Side-chain swaps in a minibinder against an Aspergillus cyanovirin-N domain protein

The surface that the binder covers on this target, a cyanovirin-N domain-containing protein from Aspergillus, is made of β-strands, their neighbouring loops and a short helical stretch. It mixes tryptophan and leucine side chains with charges of both signs and with backbone groups available for hydrogen bonding. The binder is a helical miniprotein of 77 residues. All structures and effects on binding described here are computed, not measured.

Target sequence: MGSFHHTARNWRIKVDNGVTLFRVEVKDLHGNWVERTIRLDDHIGNTDDGSHKGCTGWFIWGGKNFTQSARDIRLEDTEWGPKLVAVMRSNDGGDRGLQGMLLGDKIENRNGELHFTGP

Starting binder: QPAALSEEEWYFARDLANRSDENLRRMMRILSLARLRSMLERMRALVRNVRLDPPDRARFQHVIRELEEAIRRREAQ

Folding the sequences together gives this model.
């Protein structure tokens, strides 16, 4: 149902060695809350403009390594769950500015396991 | 030169542009027609009045097309 936040709590992020980790407690089908971690940099990138090293300054699901071109990385709590917020860098225009991306759009809780559902 | 867009207006536009198509369409089914028209006008004003790099323009044009389609469907009911 895209209602990740209804079975999740205590979400936070930590930038560790250039990677943004998302940590959260999610509820399994037995009603138990379990803590899980997913590496956001495995699934989120900075959109390529077709150049070899181009970064357009936009979040993209299905990309990788967004952290190396981001600053001021944080989570905001929203009515649709945790939103990843950062200032994204563009090679051709400097910073593209502050952006948000709802993590529940592509991350699901499947019986207490986090699952990336694809771009 | 067009006036600079407020940081909040930029964030509004970028936030919409970063939603999945599924989420965006779900939101558009829930919101009133008046709200959809207001959102469309805000997005059109941004694209018309602010200099946009091609990636920004493409992203915002996609949101505009989704809003137009949603409104068209509601008006055809």
């Amino acid at each position: 149902m895209g209602s990740f936040h209804h079975t999740a709590r205590n979400w936070r992020i930590k930038v560790d060695n250039g990677v943004t980790l998302f940590r959260v407690e999610v509820k399994d089908l037995h009603g138990n809350w379990v803590e899980r971690t997913i590496r956001l940099d495995d699934h989120i990138g900075n959109t390529d403009d077709g150049s070899h090293k181009g970064c357009t300054g936009w979040f993209i699901w299905g990309g990788k390594n967004f952290t190396q071109s981001a600053r001021d990385i944080r989570l905001e709590d929203t009515e649709w769950g945790p939103k990843l917020v950062a200032v994204m860098r563009s090679n051709d225009g400097g910073d593209r500015g502050l952006q948000g991306m709802l993590l529940g759009d592509k991350i699901e809780n499947r019986n207490g396991e986090l699952h990336f559902t694809g771009p | 030169q067009p006036a600079a867009l407020s940081e909040e207006e930029w964030y509004f536009a970028r936030d919409l542009a970063n939603r999945s198509d599924e989420n965006l369409r779900r939101m558009m089914r829930i919101l009133s027609l008046a709200r959809l028209r207001s959102m469309l006008e805000r997005m059109r004003a941004l694209v018309r009045n602010v200099r946009l790099d091609p990636p920004d323009r493409a992203r915002f044009q996609h949101v505009i097309r989704e809003l137009e389609e949603a409104i068209r469907r509601r008006e055809a009911q």

In the starting model, the binder's first helix lies across target Lys83, Arg96 and Gln99, and shares target Trp58 with the fourth helix. The loop after the first helix and the beginning of the second meet target Asp105. Each variant is made from, and compared with, the template, meaning the best design up to that point.

1. If Arg19→Gly is applied to the binder, predicted binding falls sharply. Arg19, in the loop after the first helix, only brushes target Trp80, Leu102 and Asp105, yet the variant has no reliable bound pose. Such light contacts hardly explain the loss. Glycine may make the loop too flexible to hold the flanking helices in position.

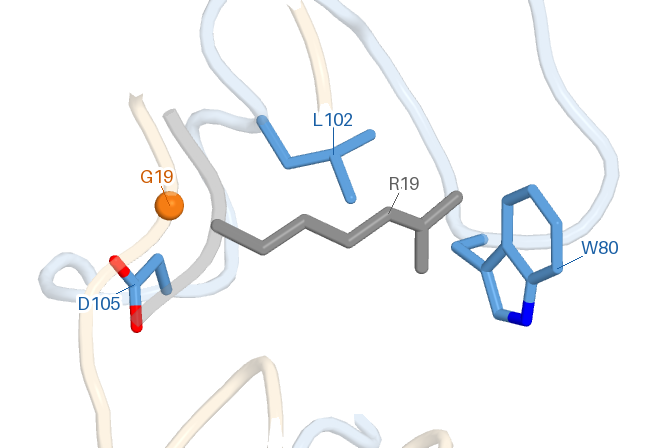
Arg19→Gly beside target Trp80, Leu102 and Asp105, with the old side chain in gray, the new residue in orange and the target's residues in blue. The close-ups each come from a single predicted structure, whose polar contacts are dashed; the text goes by what most predictions agree on, which may be fewer bonds.

2. Against the target, the Arg26→Leu/Asp53→Glu variant is predicted to perform worse than the template. Arg26, in the second helix, grazes target Met1 and Gly2, while the loop residue Asp53 forms a salt bridge with target Arg96. The swaps remove one charge and lengthen the reach of another, but the resulting complex is uncertain and their effects cannot be separated.

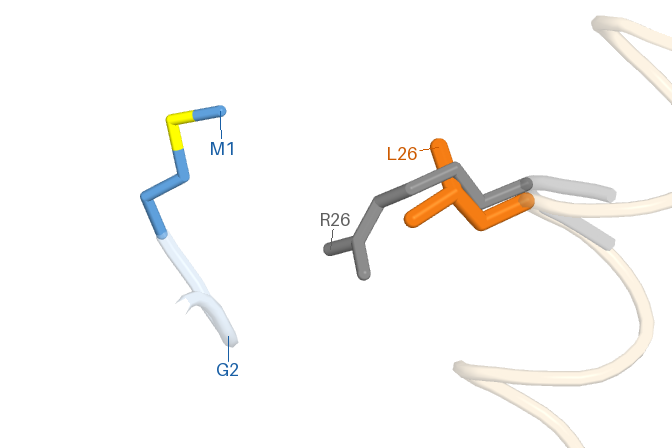
Arg26→Leu near target Met1 and Gly2, with the variant laid onto the template's pose.

3. With Arg14→His, the modelled association seems to hold, and the template is kept. Arg14, in the first helix, rests against target Trp58, Arg96 and Gln99 and hydrogen-bonds to the Arg96 backbone. Histidine reproduces these contacts, which suggests that the site needs neither the length nor the full positive charge of arginine.

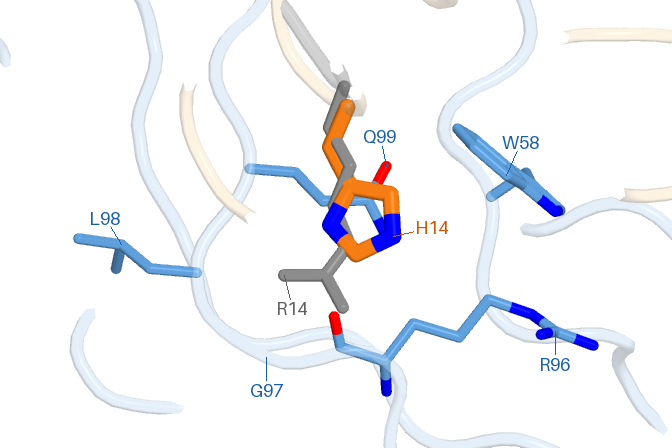
Arg14→His among target Trp58, Arg96 and Gln99.

4. Due to Arg14→Val/Asn18→His, the predicted interaction is undermined. Asn18, at the end of the first helix, touches target Trp58 and hydrogen-bonds to Gln99 and the backbone of Gly100. The variant cannot be placed with confidence. A histidine ring may fit that arrangement poorly, while valine at position 14 has no polar group and is less suited to a helix, so either swap could be responsible.

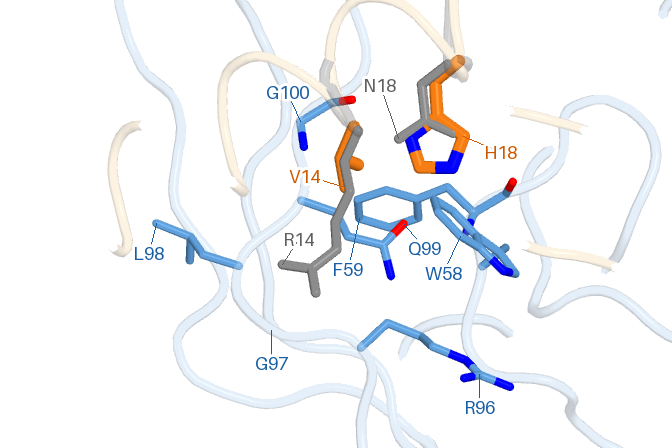
Arg14→Val/Asn18→His beside target Trp58, Phe59 and the stretch from Arg96 to Gly100.

5. Glu7→Phe renders the binder less potent in the calculation. Glu7 sits early in the first helix and makes only glancing contact with target Leu98. An aromatic ring could in principle pack against a leucine, but no dependable pose emerges. The contacts leave this unexplained, although losing a charge that favors the start of a helix may contribute.

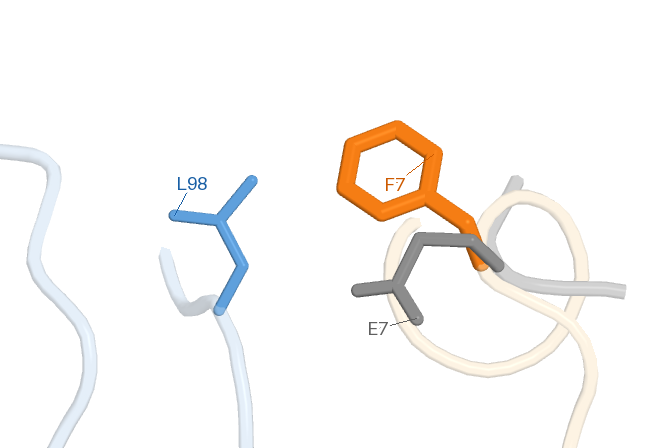
Glu7→Phe near target Leu98, superimposed on the template's pose.

6. If Ser20→His is introduced, binding is expected to go down. This loop serine lies against target Asp105 and hydrogen-bonds to it through the binder's backbone. With histidine the docking becomes uncertain. A backbone bond requires close approach, and the ring probably takes up too much room to allow it.

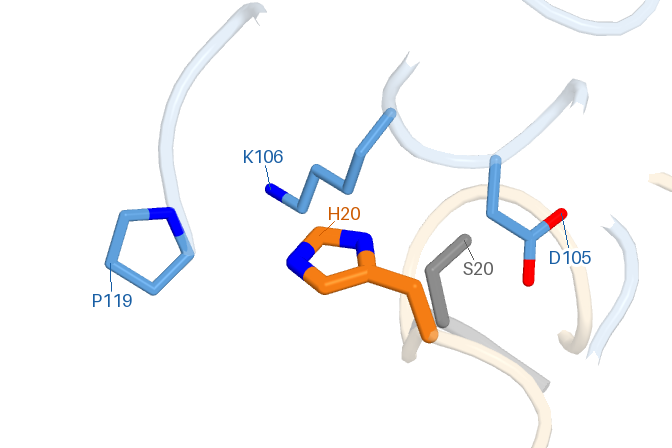
Ser20→His beside target Asp105, Lys106 and Pro119.

7. The Asn18→Tyr/Arg59→Leu variant performs far worse than the template in the prediction. Asn18 hydrogen-bonds to target Gln99 and Gly100, Arg59 of the fourth helix hydrogen-bonds to target Thr47, and both touch Trp58. No convincing complex remains. Crowding by tyrosine and the loss of arginine's polar tip are both plausible causes.

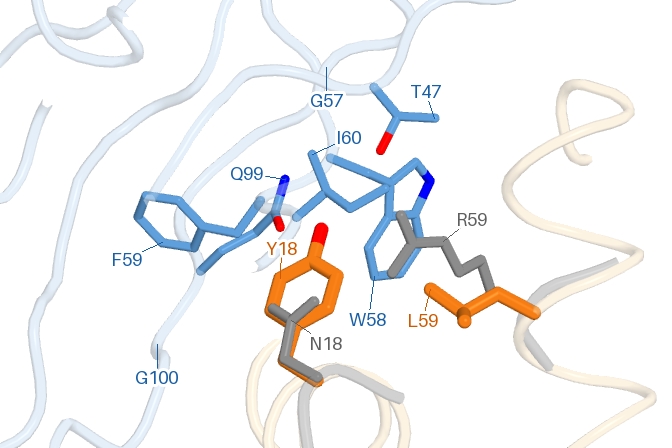
Asn18→Tyr/Arg59→Leu overlaid on the template's pose, with target Thr47, Trp58, Gln99 and Gly100.

8. With Asn18→Asp, the computed association seems to deteriorate severely, and the pose is no longer well defined. This swap isolates position 18 while barely altering its shape. Aspartate, however, cannot donate a hydrogen bond as the amide does, and its charge is costly to bury. The contacts with target Gln99 and the Gly100 backbone therefore appear to need a neutral donor.

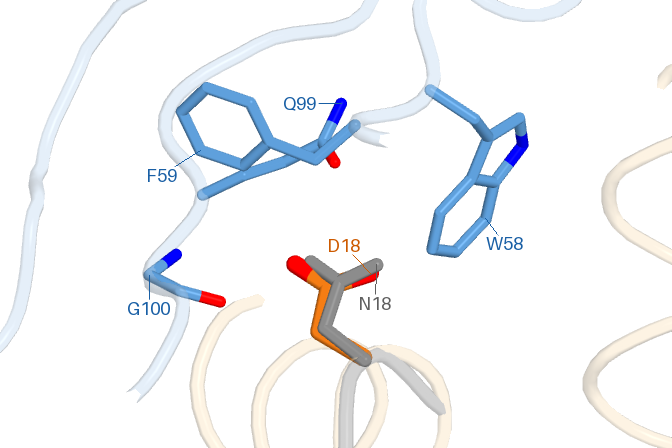
Asn18→Asp placed in the template's pose, beside target Trp58, Phe59, Gln99 and Gly100.

9. Due to Arg14→Trp, the modelled interaction is badly undermined. Arginine's fit among target Trp58, Arg96 and Gln99 gives way to an unresolved binding mode. Since histidine is tolerated here, neither a ring as such nor the loss of charge is a likely cause. The large, rigid indole may simply not fit.

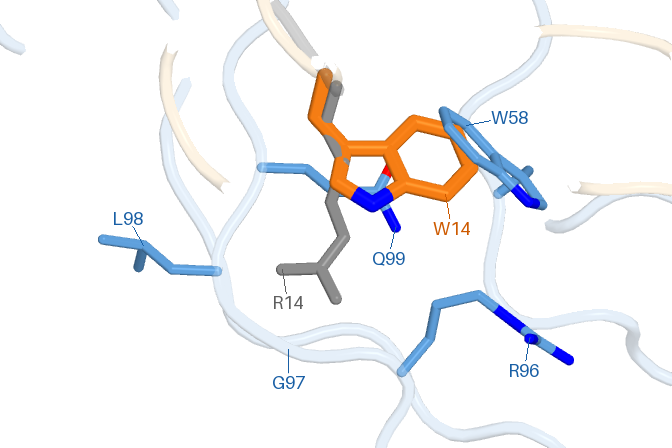
Arg14→Trp laid onto the template's pose, among target Trp58, Arg96 and Gln99.

10. Asp53→Arg leaves the binder's predicted potency about the same, and the swap is not carried forward. The salt bridge to target Arg96 is replaced by one to target Asp92, although the new arginine now lies near the like charge of Arg96. The loop apparently accommodates a charge reversal by changing partners.

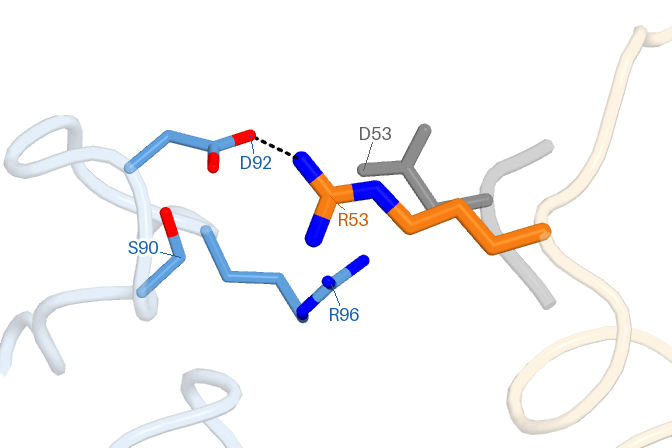
Asp53→Arg near target Ser90, Asp92 and Arg96.

11. If Asp15→Ser is applied, computed binding drops steeply. Asp15, in the first helix, forms a salt bridge with Lys83 on a target strand. Serine is shorter and uncharged, and the variant finds no trustworthy pose. This ion pair seems to be one of the anchors of the helix.

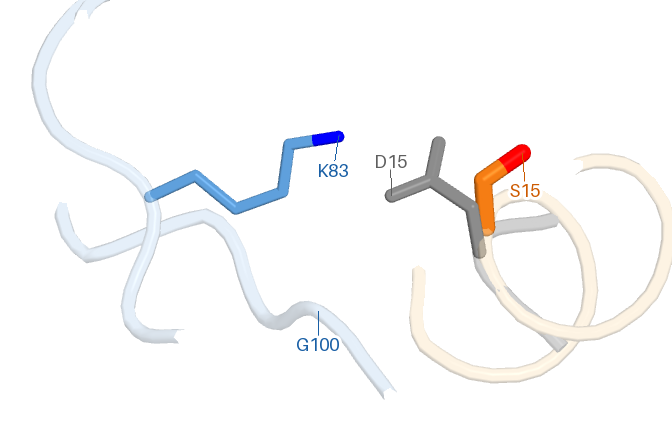
Asp15→Ser superimposed on the template's pose, with target Lys83 and Gly100.

12. Against the target, the Arg14→Gln variant is predicted to perform better, and it becomes the template. Glutamine stays against target Trp58 and Gln99, but trades the Arg96 contacts for hydrogen bonds to Gln99 and the Gly100 backbone. Binder Trp10 now settles against target Trp58 and Arg96 and bonds to the Leu98 backbone, while binder Tyr11 loses its packing on Gln99. A slender, neutral amide probably suits this site because it can both donate and accept hydrogen bonds without placing a positive charge near Arg96.

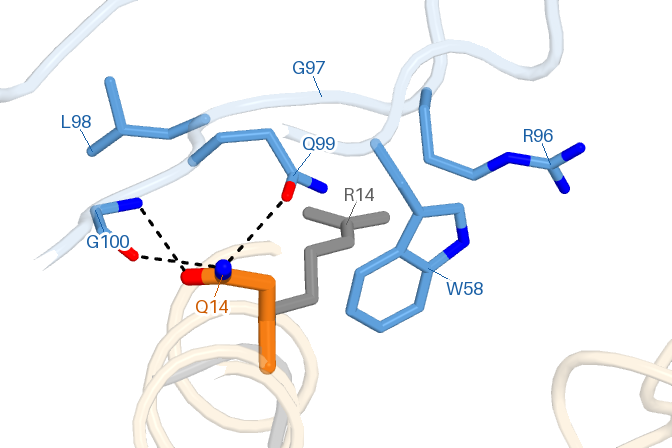
Arg14→Gln among target Trp58, Arg96, Gln99 and Gly100.

13. With Ser20→Thr/Asn23→Ser, the modelled association seems to improve, and both swaps join the template. Thr20 keeps the backbone hydrogen bond to target Asp105 and packs against it, where the serine side chain had hydrogen-bonded. In the second helix, Ser23 makes a hydrogen bond to Asp105, which Asn23 merely touched in the previous template. Elsewhere, binder Tyr11 regains target Gln99, Gln14 bonds to the target's Arg96 backbone, and Asn18 reaches target Phe59, while Trp10 gives up its recently gained contacts. The pair may seat Asp105 more snugly, but neither swap can be credited alone.

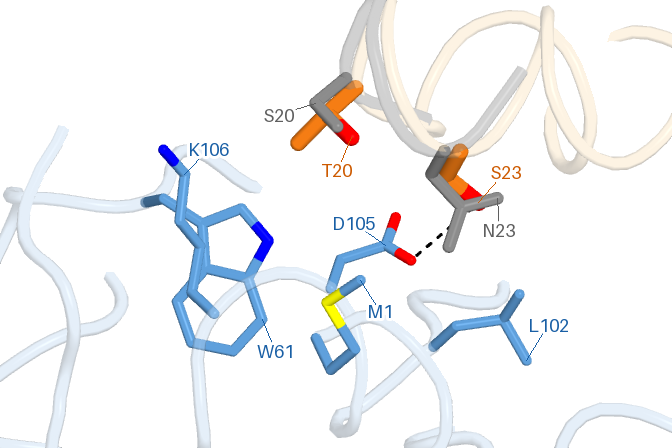
Ser20→Thr/Asn23→Ser around target Leu102, Asp105 and Lys106.

14. Due to Arg26→Tyr/Arg59→Asn, the predicted interaction is greatly weakened. In the template, Arg26 leans on target Gly2 and Arg59 on target Trp58, whereas the variant has no credible placement. Asparagine may be too short to cover the tryptophan, or tyrosine may sit awkwardly at the target's amino terminus. Neither position is tested alone, so the cause stays open.

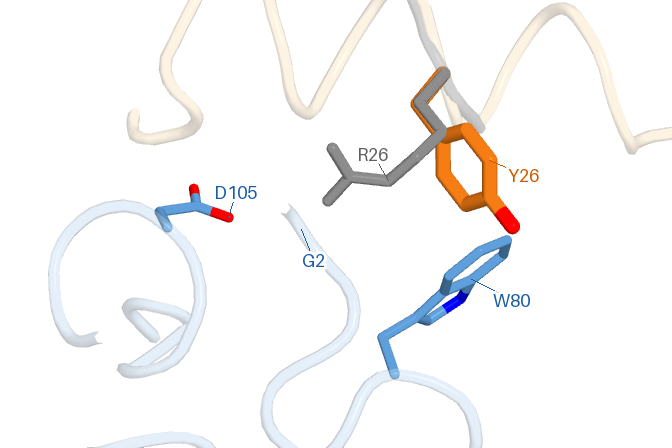
Arg26→Tyr overlaid on the template's pose, near target Gly2, Trp80 and Asp105.

15. Phe60→Ile is expected to render the binder less potent. Phe60, in the fourth helix, presses against target Trp58, whereas isoleucine keeps no lasting contact with the target. Binder Arg26 also loses touch with target Gly2. Hydrophobicity alone appears insufficient here, since the branched side chain lacks the reach and flat face of the ring.

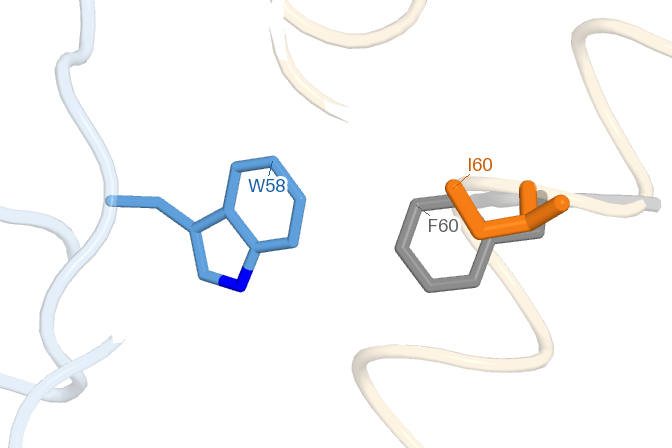
Phe60→Ile beside target Trp58.

16. If Trp10→Ala is applied, predicted binding goes up, and the swap enters the template. Trp10, in the first helix, hydrogen-bonds to the backbone of target Arg96. Alanine makes no persistent contact, and binder Arg26 again parts from target Gly2, so the contacts do not account for the gain. Alanine may stabilize the helix or relieve crowding at the rim of the interface.

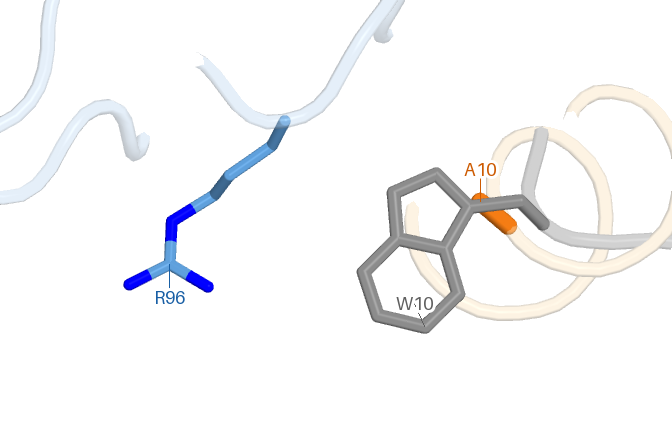
Trp10→Ala near target Arg96.

17. Against the target, the Thr20→Tyr/Met27→Glu variant is computed to perform far worse than the template. Thr20 holds target Asp105, and Met27, in the second helix, lies on target Trp80. No reliable complex is obtained. Tyrosine may crowd the loop, as inferred for histidine, while glutamate puts a charge into a nonpolar contact, and either or both could cause the loss.

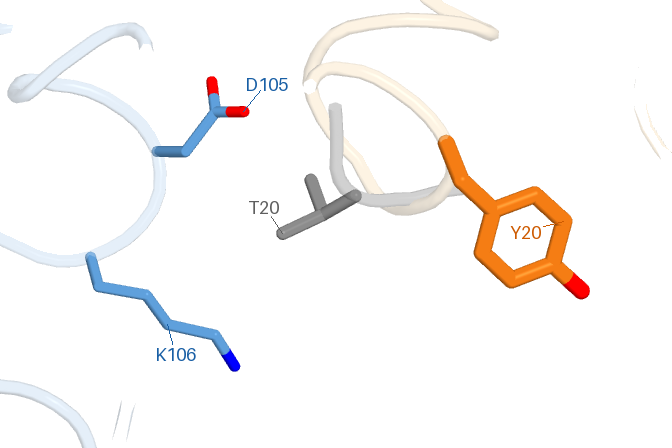
Thr20→Tyr laid onto the template's pose, beside target Asp105 and Lys106.

The best design of the series is variant 16, which carries Trp10→Ala/Arg14→Gln/Ser20→Thr/Asn23→Ser. It is predicted to bind far better than the starting binder, and its interface is modelled with confidence.

Final binder: QPAALSEEEAYFAQDLANRTDESLRRMMRILSLARLRSMLERMRALVRNVRLDPPDRARFQHVIRELEEAIRRREAQ

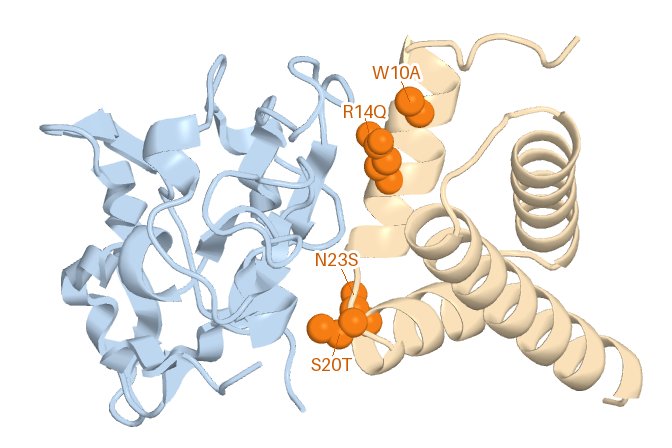
The whole final complex, with the target in pale blue, the binder in pale orange and the side chains that differ from the start as orange spheres.

The predictions favor a binder whose first helix makes closely matched polar contacts with this target. Asp15 supplies a negative charge for target Lys83, and Asn18 a compact, neutral amide for target Gln99 and the Gly100 backbone. Position 14 does best with glutamine, which in the final model bonds to the backbone of target Arg96 and Leu98, with arginine and histidine behind it. Binder Tyr11 hydrogen-bonds to target Glu76 and Lys83, although no variant tests it.

Around these contacts, the favored design covers two target tryptophans. Trp58 is enclosed by binder Gln14, Ala17, Asn18, Asp56, Arg59 and Phe60, with the aromatic ring preferred to isoleucine at position 60, and Asp56 also pairs with target Arg96. Trp80 meets the nonpolar Met27 and Ile30 of the binder. Target Asp105 is best served by the small hydroxyl-bearing pair Thr20 and Ser23, while position 10 does better with alanine than with tryptophan and position 53 accepts either aspartate or arginine.

The predictions argue against bulky rings at positions 18 and 20, although the evidence at 18 comes only from paired swaps. They also disfavor tryptophan at 14, a negative charge at 18, loss of the acid at 15, phenylalanine at 7 and glycine in place of Arg19, which finally rests against target Leu102.